# Fitting an antibody to an AMIN domain-containing protein

How can an antibody cover an oily surface while accommodating the charges around it? This site, on an AMIN domain-containing protein from Bdellovibrionota, poses that problem: its strands display aliphatic and aromatic side chains, while the neighboring loops and helix carry acidic and basic groups.

Target sequence: MRIRANGPSLAIMLVIGLTVTAEANITADKVHTVDTKKTNAYIDDGLFVGGDQAVDDVIVRGVRRAPNPGYERIVIDLEGNRNGEPLAIPRPPFYQVAVTPEEKRIVFTIWGKPKLDFDSRKVVALFKKSKIVKNIQLFPRLDEDTWIMVLELKGSTPVEVFELTNPVRIISDIRTDKVKN

Starting antibody Fv: VH: EVQLVESGGDLVKPGGSLKLSCAASGFTISKSWLSWVRQTPDKRLEWVATIAGEESLIYYPDTVKGRFTISRDNAKNTLYLQMSSLKSEDTAMYYCTRRRRRGRRGLGALDYWGQGTSVTVSS VL: NIMMTQSPSSLAVSAGEKVTMNCKSSQSLLAGNSGKSFLAWYQQKPGQSPKLLIYWASTRYSGVPDRFTGSGSGTDFTLTISSVQTEDLAVYYCHQTLNIFILTFGGGTKLEIK

All structures and outcomes here come from computation, and no affinity has been measured. Residues are numbered sequentially along each chain, with VH and VL marking the antibody's. Each design is built on and compared with the working design, the best so far.

## Design 1: VH L107H and VL L98Y

With VH L107H and VL L98Y, predicted affinity falls. Originally, VH Leu107 lies against target Phe94 and Trp111, and VL Leu98 against target Val31 and Val49. The mutant cannot be placed reliably. Histidine's polarity or tyrosine's bulk may suit these oily patches poorly, and the starting antibody remains the working design.

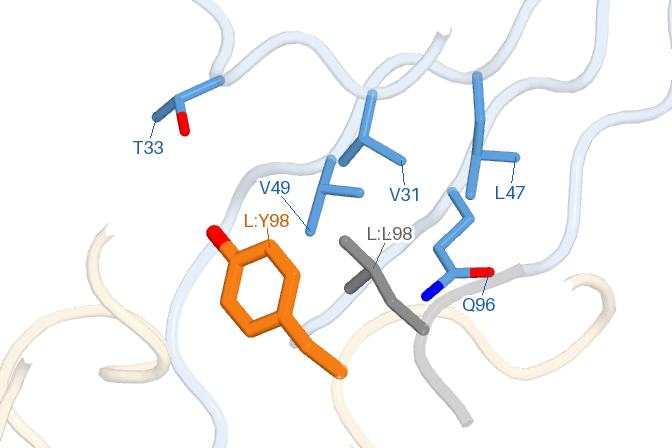
VL L98Y near target Val31, Leu47, Val49 and Gln96, with the old side chain gray, the new orange and target residues blue. In every panel, a dashed line is a polar contact in that particular model; the text goes by what most predictions agree on, which may be fewer bonds.

## Design 2: VH R104K and VL F101V

Pairing VH R104K with VL F101V is computed to be unfavorable, and neither is kept. VH Arg104 forms a salt bridge with target Asp56, while VL Phe101 covers target Ala98 and Val107. Lysine preserves the charge, whereas valine removes a broad ring, but without a dependable model the cause stays uncertain.

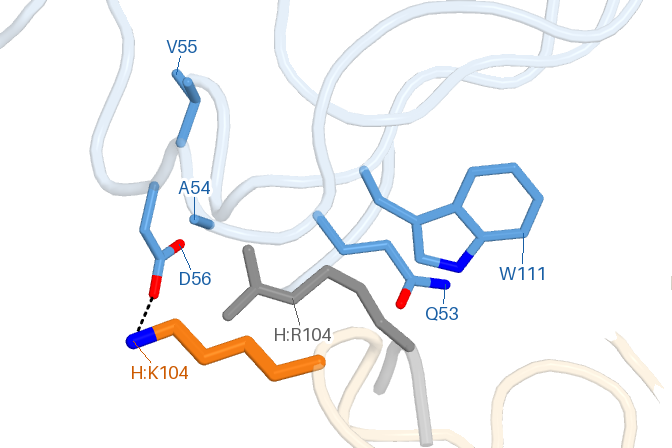
VH R104K with target Gln53, Val55, Asp56 and Trp111.

## Design 3: VL I100P

VL I100P underperforms in silico and is discarded. The isoleucine, in CDR-L3, rests on target Trp111, and no trustworthy arrangement emerges with proline. Proline's shorter reach and constrained backbone could both disturb that contact.

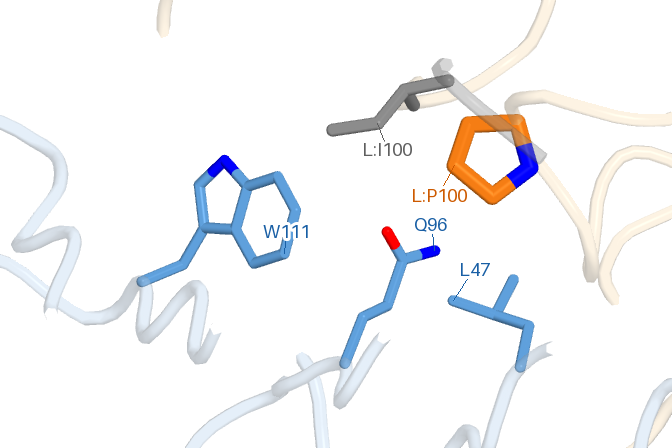
VL I100P beside target Leu47, Gln96 and Trp111.

## Design 4: VH E55D

Predicted affinity rises with VH E55D, which enters the working design. The glutamate in CDR-H2 touches target Pro140, whereas the shorter aspartate has no lasting partner. Nearby, VH Ser56 gains hydrogen bonds to target Gln137 and, through backbone, Arg105, and VH Leu57 meets target Val107. The benefit may come from the loop settling differently.

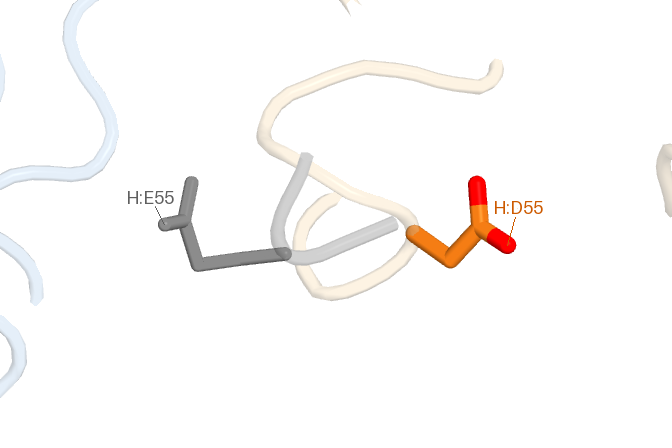
VH E55D, with the old binder overlaid on the new pose and no target residue close enough to draw.

## Design 5: VH L57R and VL S34E

Together, VH L57R and VL S34E are predicted to destabilize the complex severely and are dropped. VH Leu57 sits on target Val107, and VL Ser34 hydrogen-bonds to target Gln53. The mutant's placement is unreliable, but both mutations put a larger, charged group at an uncharged contact, which may be costly.

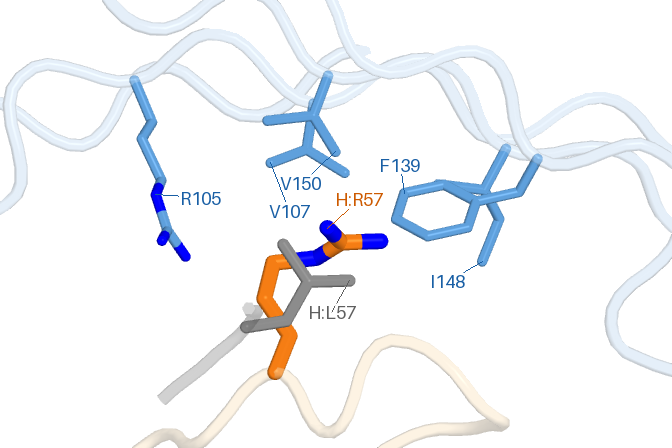
VH L57R among target Arg105, Val107, Phe139, Ile148 and Val150.

## Design 6: VL F101Y

VL F101Y leaves predicted affinity about the same and is not adopted. Tyrosine retains the contacts with target Ala98 and Val107, reaches Leu47 and hydrogen-bonds to Thr109. That bond perhaps only repays the cost of removing water from the hydroxyl.

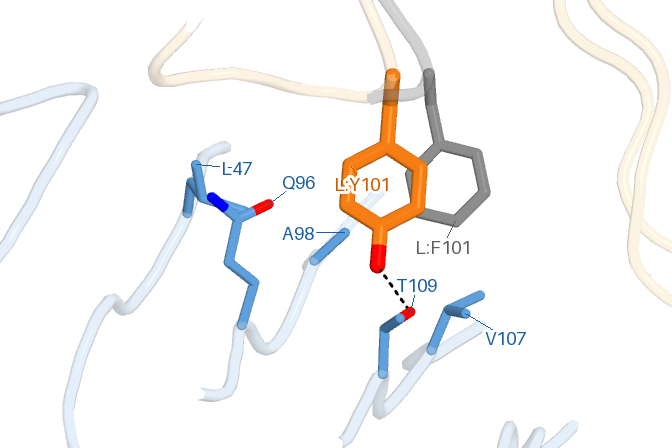
VL F101Y with target Leu47, Ala98, Val107 and Thr109.

## Design 7: VH G106P

VH G106P outperforms the working design in silico and is carried forward. Glycine at this CDR-H3 position makes no persistent contact, but proline lies against target Phe94 and Trp111. Its ring suits aromatic faces and may stiffen the loop, apparently outweighing the loss of the VH Ser56 hydrogen bonds and of VH Leu107's contact with target Trp111.

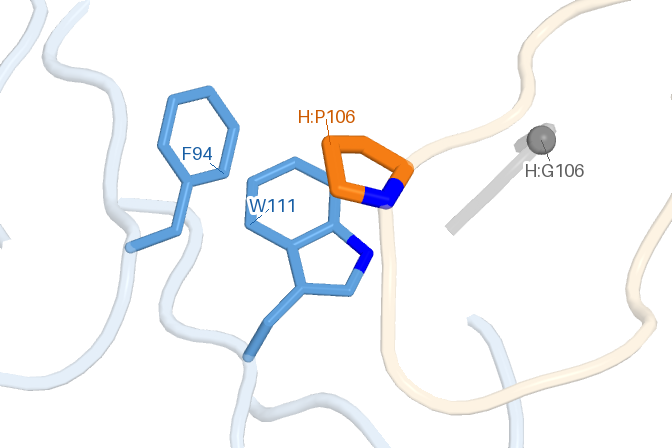
VH G106P beside target Phe94 and Trp111, with the old binder overlaid on the new pose.

## Design 8: VH P106A

Under VH P106A, predicted affinity falls, so proline stays. Alanine loses touch with target Phe94 and Trp111. VH Leu107 regains the tryptophan and VH Arg104 pairs with target Asp145, yet these gains do not compensate, suggesting that the proline ring itself matters.

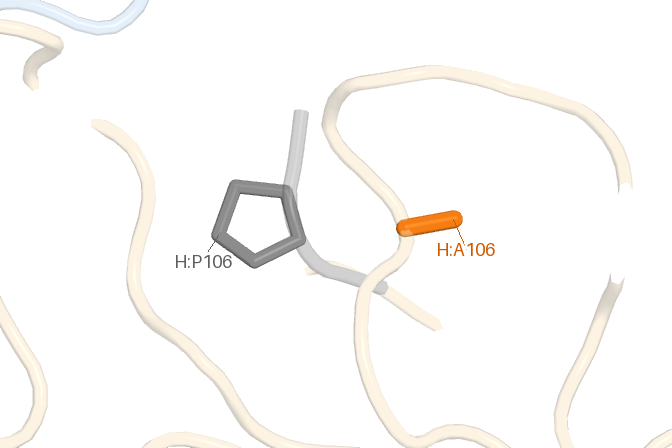
VH P106A, with the old binder overlaid on the new pose and no target residue within drawing range.

## Design 9: VH Y59K and VL S34E

The combination of VH Y59K and VL S34E is computed to be unfavorable and is set aside. VH Tyr59 only grazes the target here. The lysine forms a salt bridge with target Glu103, but VH Lys65 loses its own, so the pairing merely changes hands. VL Glu34 also gives up serine's contact with target Gln53.

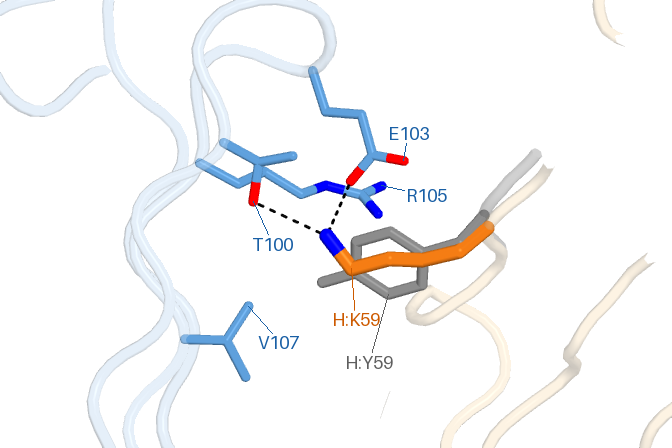
VH Y59K near target Thr100, Glu103, Arg105 and Val107.

## Design 10: VH A52I and VL K36T

VH A52I with VL K36T is predicted to stabilize the complex, and both join the working design. Unlike alanine, VH Ile52 brushes target Leu142 and Ile148, while VL Thr36 skims target Gln53 as lysine did. Elsewhere, VH Asp55 meets target Phe139, VL Gln27 meets target Lys30, and VL Leu98 reaches target Leu47. A snugger overall fit is plausible, though neither mutation can be credited alone.

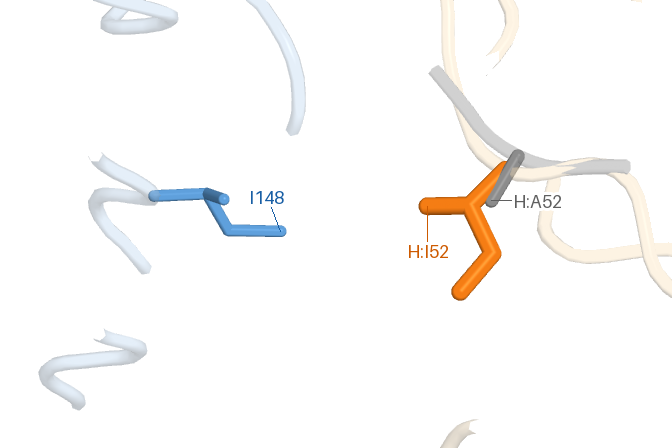
VH A52I next to target Ile148.

## Design 11: VH I58M and VL I100S

Introducing VH I58M and VL I100S makes predicted affinity fall, and the working design stands. VH Met58 lacks isoleucine's backbone hydrogen bond to target Arg105. VL Ser100 trades packing against target Gln96, Thr109 and Trp111 for a hydrogen bond to Gln96, probably a poor exchange beside an aromatic ring.

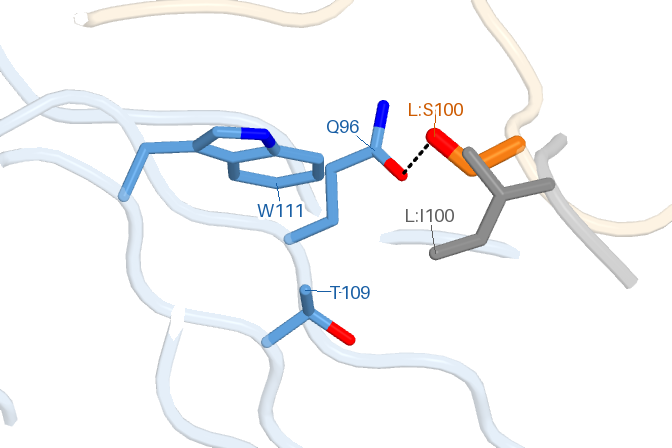
VL I100S with target Gln96, Thr109 and Trp111.

## Design 12: VL N33G

VL N33G makes no appreciable difference in silico, and asparagine is retained. In CDR-L1, the asparagine just reaches target Arg91, while glycine lightly skirts that residue and target Gly51 to Gln53. This side chain seems to contribute little here.

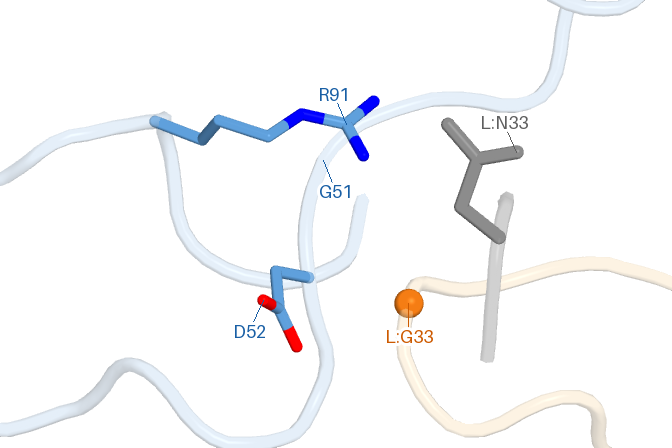
VL N33G near target Gly51, Asp52 and Arg91.

## Design 13: VH I58E and VL Q27K

Predicted affinity falls sharply with VH I58E and VL Q27K, so both are rejected. VH Glu58 loses the backbone hydrogen bond to target Arg105. VL Lys27 pairs with target Asp29 but surrenders glutamine's packing on Lys30 and Val31 and its hydrogen bond to the Lys30 backbone. VL Leu98 also leaves target Val31 and Leu47, and the new salt bridge apparently cannot offset these losses.

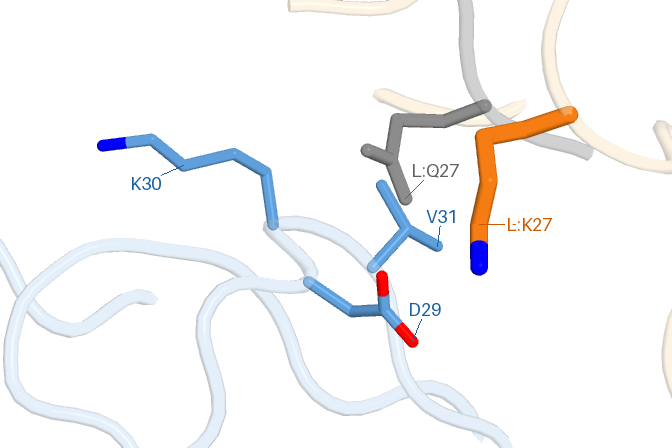
VL Q27K beside target Asp29, Lys30 and Val31.

## Design 14: VH W33F and VH Y59K

A design bearing VH W33F and VH Y59K underperforms by a wide margin in silico and goes no further. In CDR-H1, Phe33 settles on target Leu142, replacing tryptophan's faint contacts with target Thr109 and Ile148. VH Tyr59 by now rests on target Thr100, Glu103 and Arg105. Lysine forfeits that packing and again takes over VH Lys65's salt bridge, so losing the tyrosine may be part of the cost.

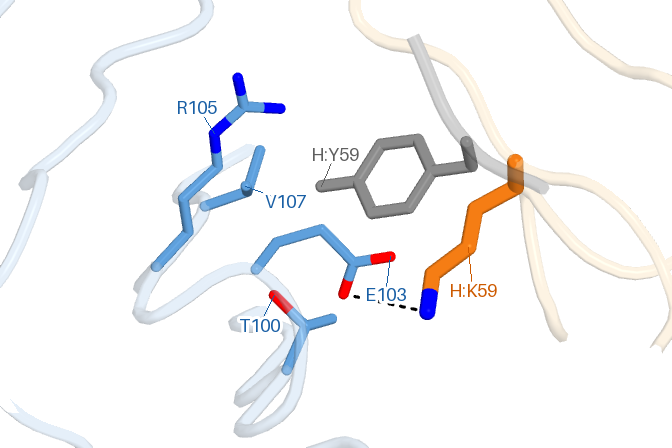
VH Y59K among target Thr100, Glu103, Arg105 and Val107.

## Design 15: VH E54D

VH E54D is computed to be roughly neutral and is not taken up. The shorter aspartate loses the salt bridge with target Arg141 and only brushes Leu142. VH Ile58's backbone hydrogen bond also disappears, suggesting that neither interaction is essential.

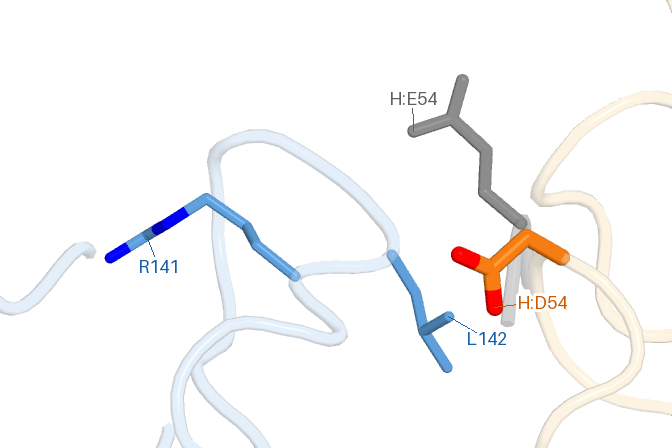
VH E54D with target Arg141 and Leu142.

## Design 16: VH R104I and VL I102K

Combining VH R104I with VL I102K makes predicted affinity rise, and the pair is kept. VH Ile104 gives up arginine's salt bridge with target Asp56 but lies against Asp56, Gly112 and Lys113. VL Lys102 lightly approaches target Thr100 and Glu103, where isoleucine had no regular contact. VH Pro106 adds target Gln53, and VH Leu107 regains target Phe94. Closer CDR-H3 packing or lysine's attraction to the acidic helix could explain the gain.

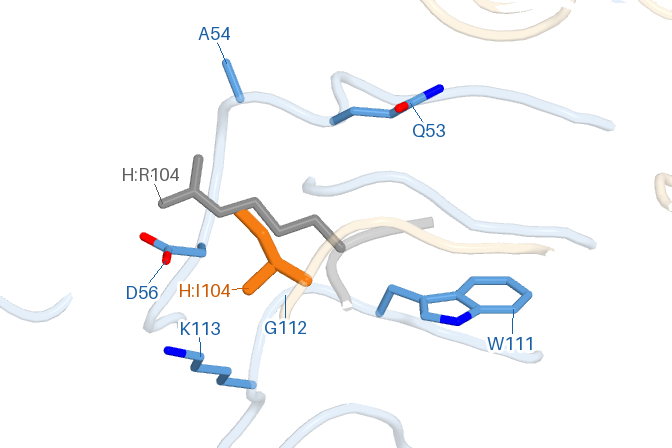
VH R104I near target Gln53, Asp56, Trp111, Gly112 and Lys113.

## Design 17: VH P106S and VL I100G

VH P106S plus VL I100G is predicted to destabilize the complex greatly, leaving the working design unchanged. VH Ser106 hydrogen-bonds to target Trp111 but loses proline's packing on Gln53, Phe94 and Trp111. VL Gly100 no longer holds target Thr109 or Trp111, and VH Trp33 leaves that tryptophan too. Uncovering it from several sides probably drives the decline.

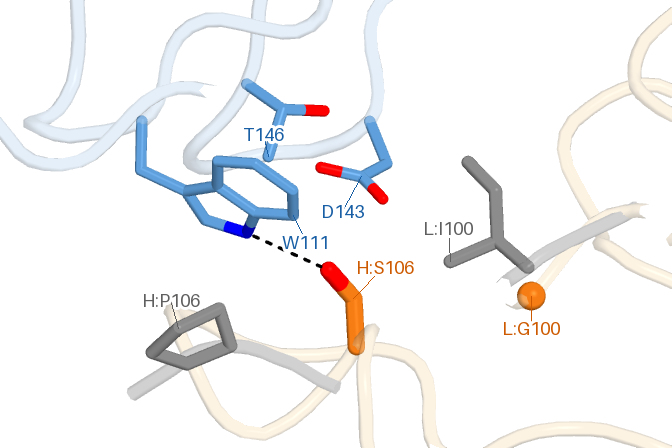
VH P106S and VL I100G with target Trp111, Asp143 and Thr146, the old binder overlaid on the new pose.

## What the target wants from a binder

Design 16 is the best overall, carrying VH A52I, E55D, R104I and G106P with VL K36T and I102K. Its interface is modelled confidently, and it far outperforms the starting antibody in silico.

Final sequence: VH: EVQLVESGGDLVKPGGSLKLSCAASGFTISKSWLSWVRQTPDKRLEWVATIIGEDSLIYYPDTVKGRFTISRDNAKNTLYLQMSSLKSEDTAMYYCTRRRRRGIRPLGALDYWGQGTSVTVSS VL: NIMMTQSPSSLAVSAGEKVTMNCKSSQSLLAGNSGTSFLAWYQQKPGQSPKLLIYWASTRYSGVPDRFTGSGSGTDFTLTISSVQTEDLAVYYCHQTLNIFKLTFGGGTKLEIK

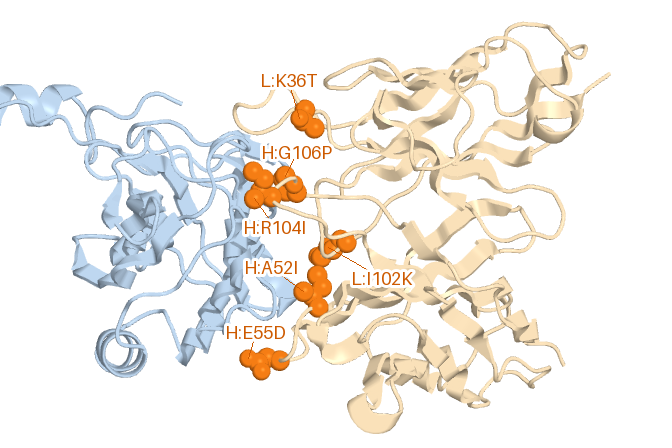
The whole final complex, with the target pale blue, the binder pale orange and side chains that differ from the start as orange spheres.

The predictions favor nonpolar cover for target Phe94 and Trp111, supplied by VH Trp33, Pro106 and Leu107 and VL Phe38 and Ile100. The clearest evidence supports proline at VH 106, and every design replacing VL Ile100 fares worse. Alongside, VL Leu98 covers target Val31, Leu47 and Val49, while either phenylalanine or tyrosine serves at VL 101, over target Ala98 and Val107.

At the rim, the favored design keeps VH Tyr59 and VL Gln27 and Ser34, although their replacements are tested only in pairs. Aspartate is preferred to glutamate at VH 55, and VH 104 needs no positive charge. VH Lys65 pairs with target Glu102 and Glu103, and VH Arg101 with target Asp143. The predictions discourage stripping side chains from the aromatic patch, or sacrificing established packing for a new salt bridge or hydrogen bond.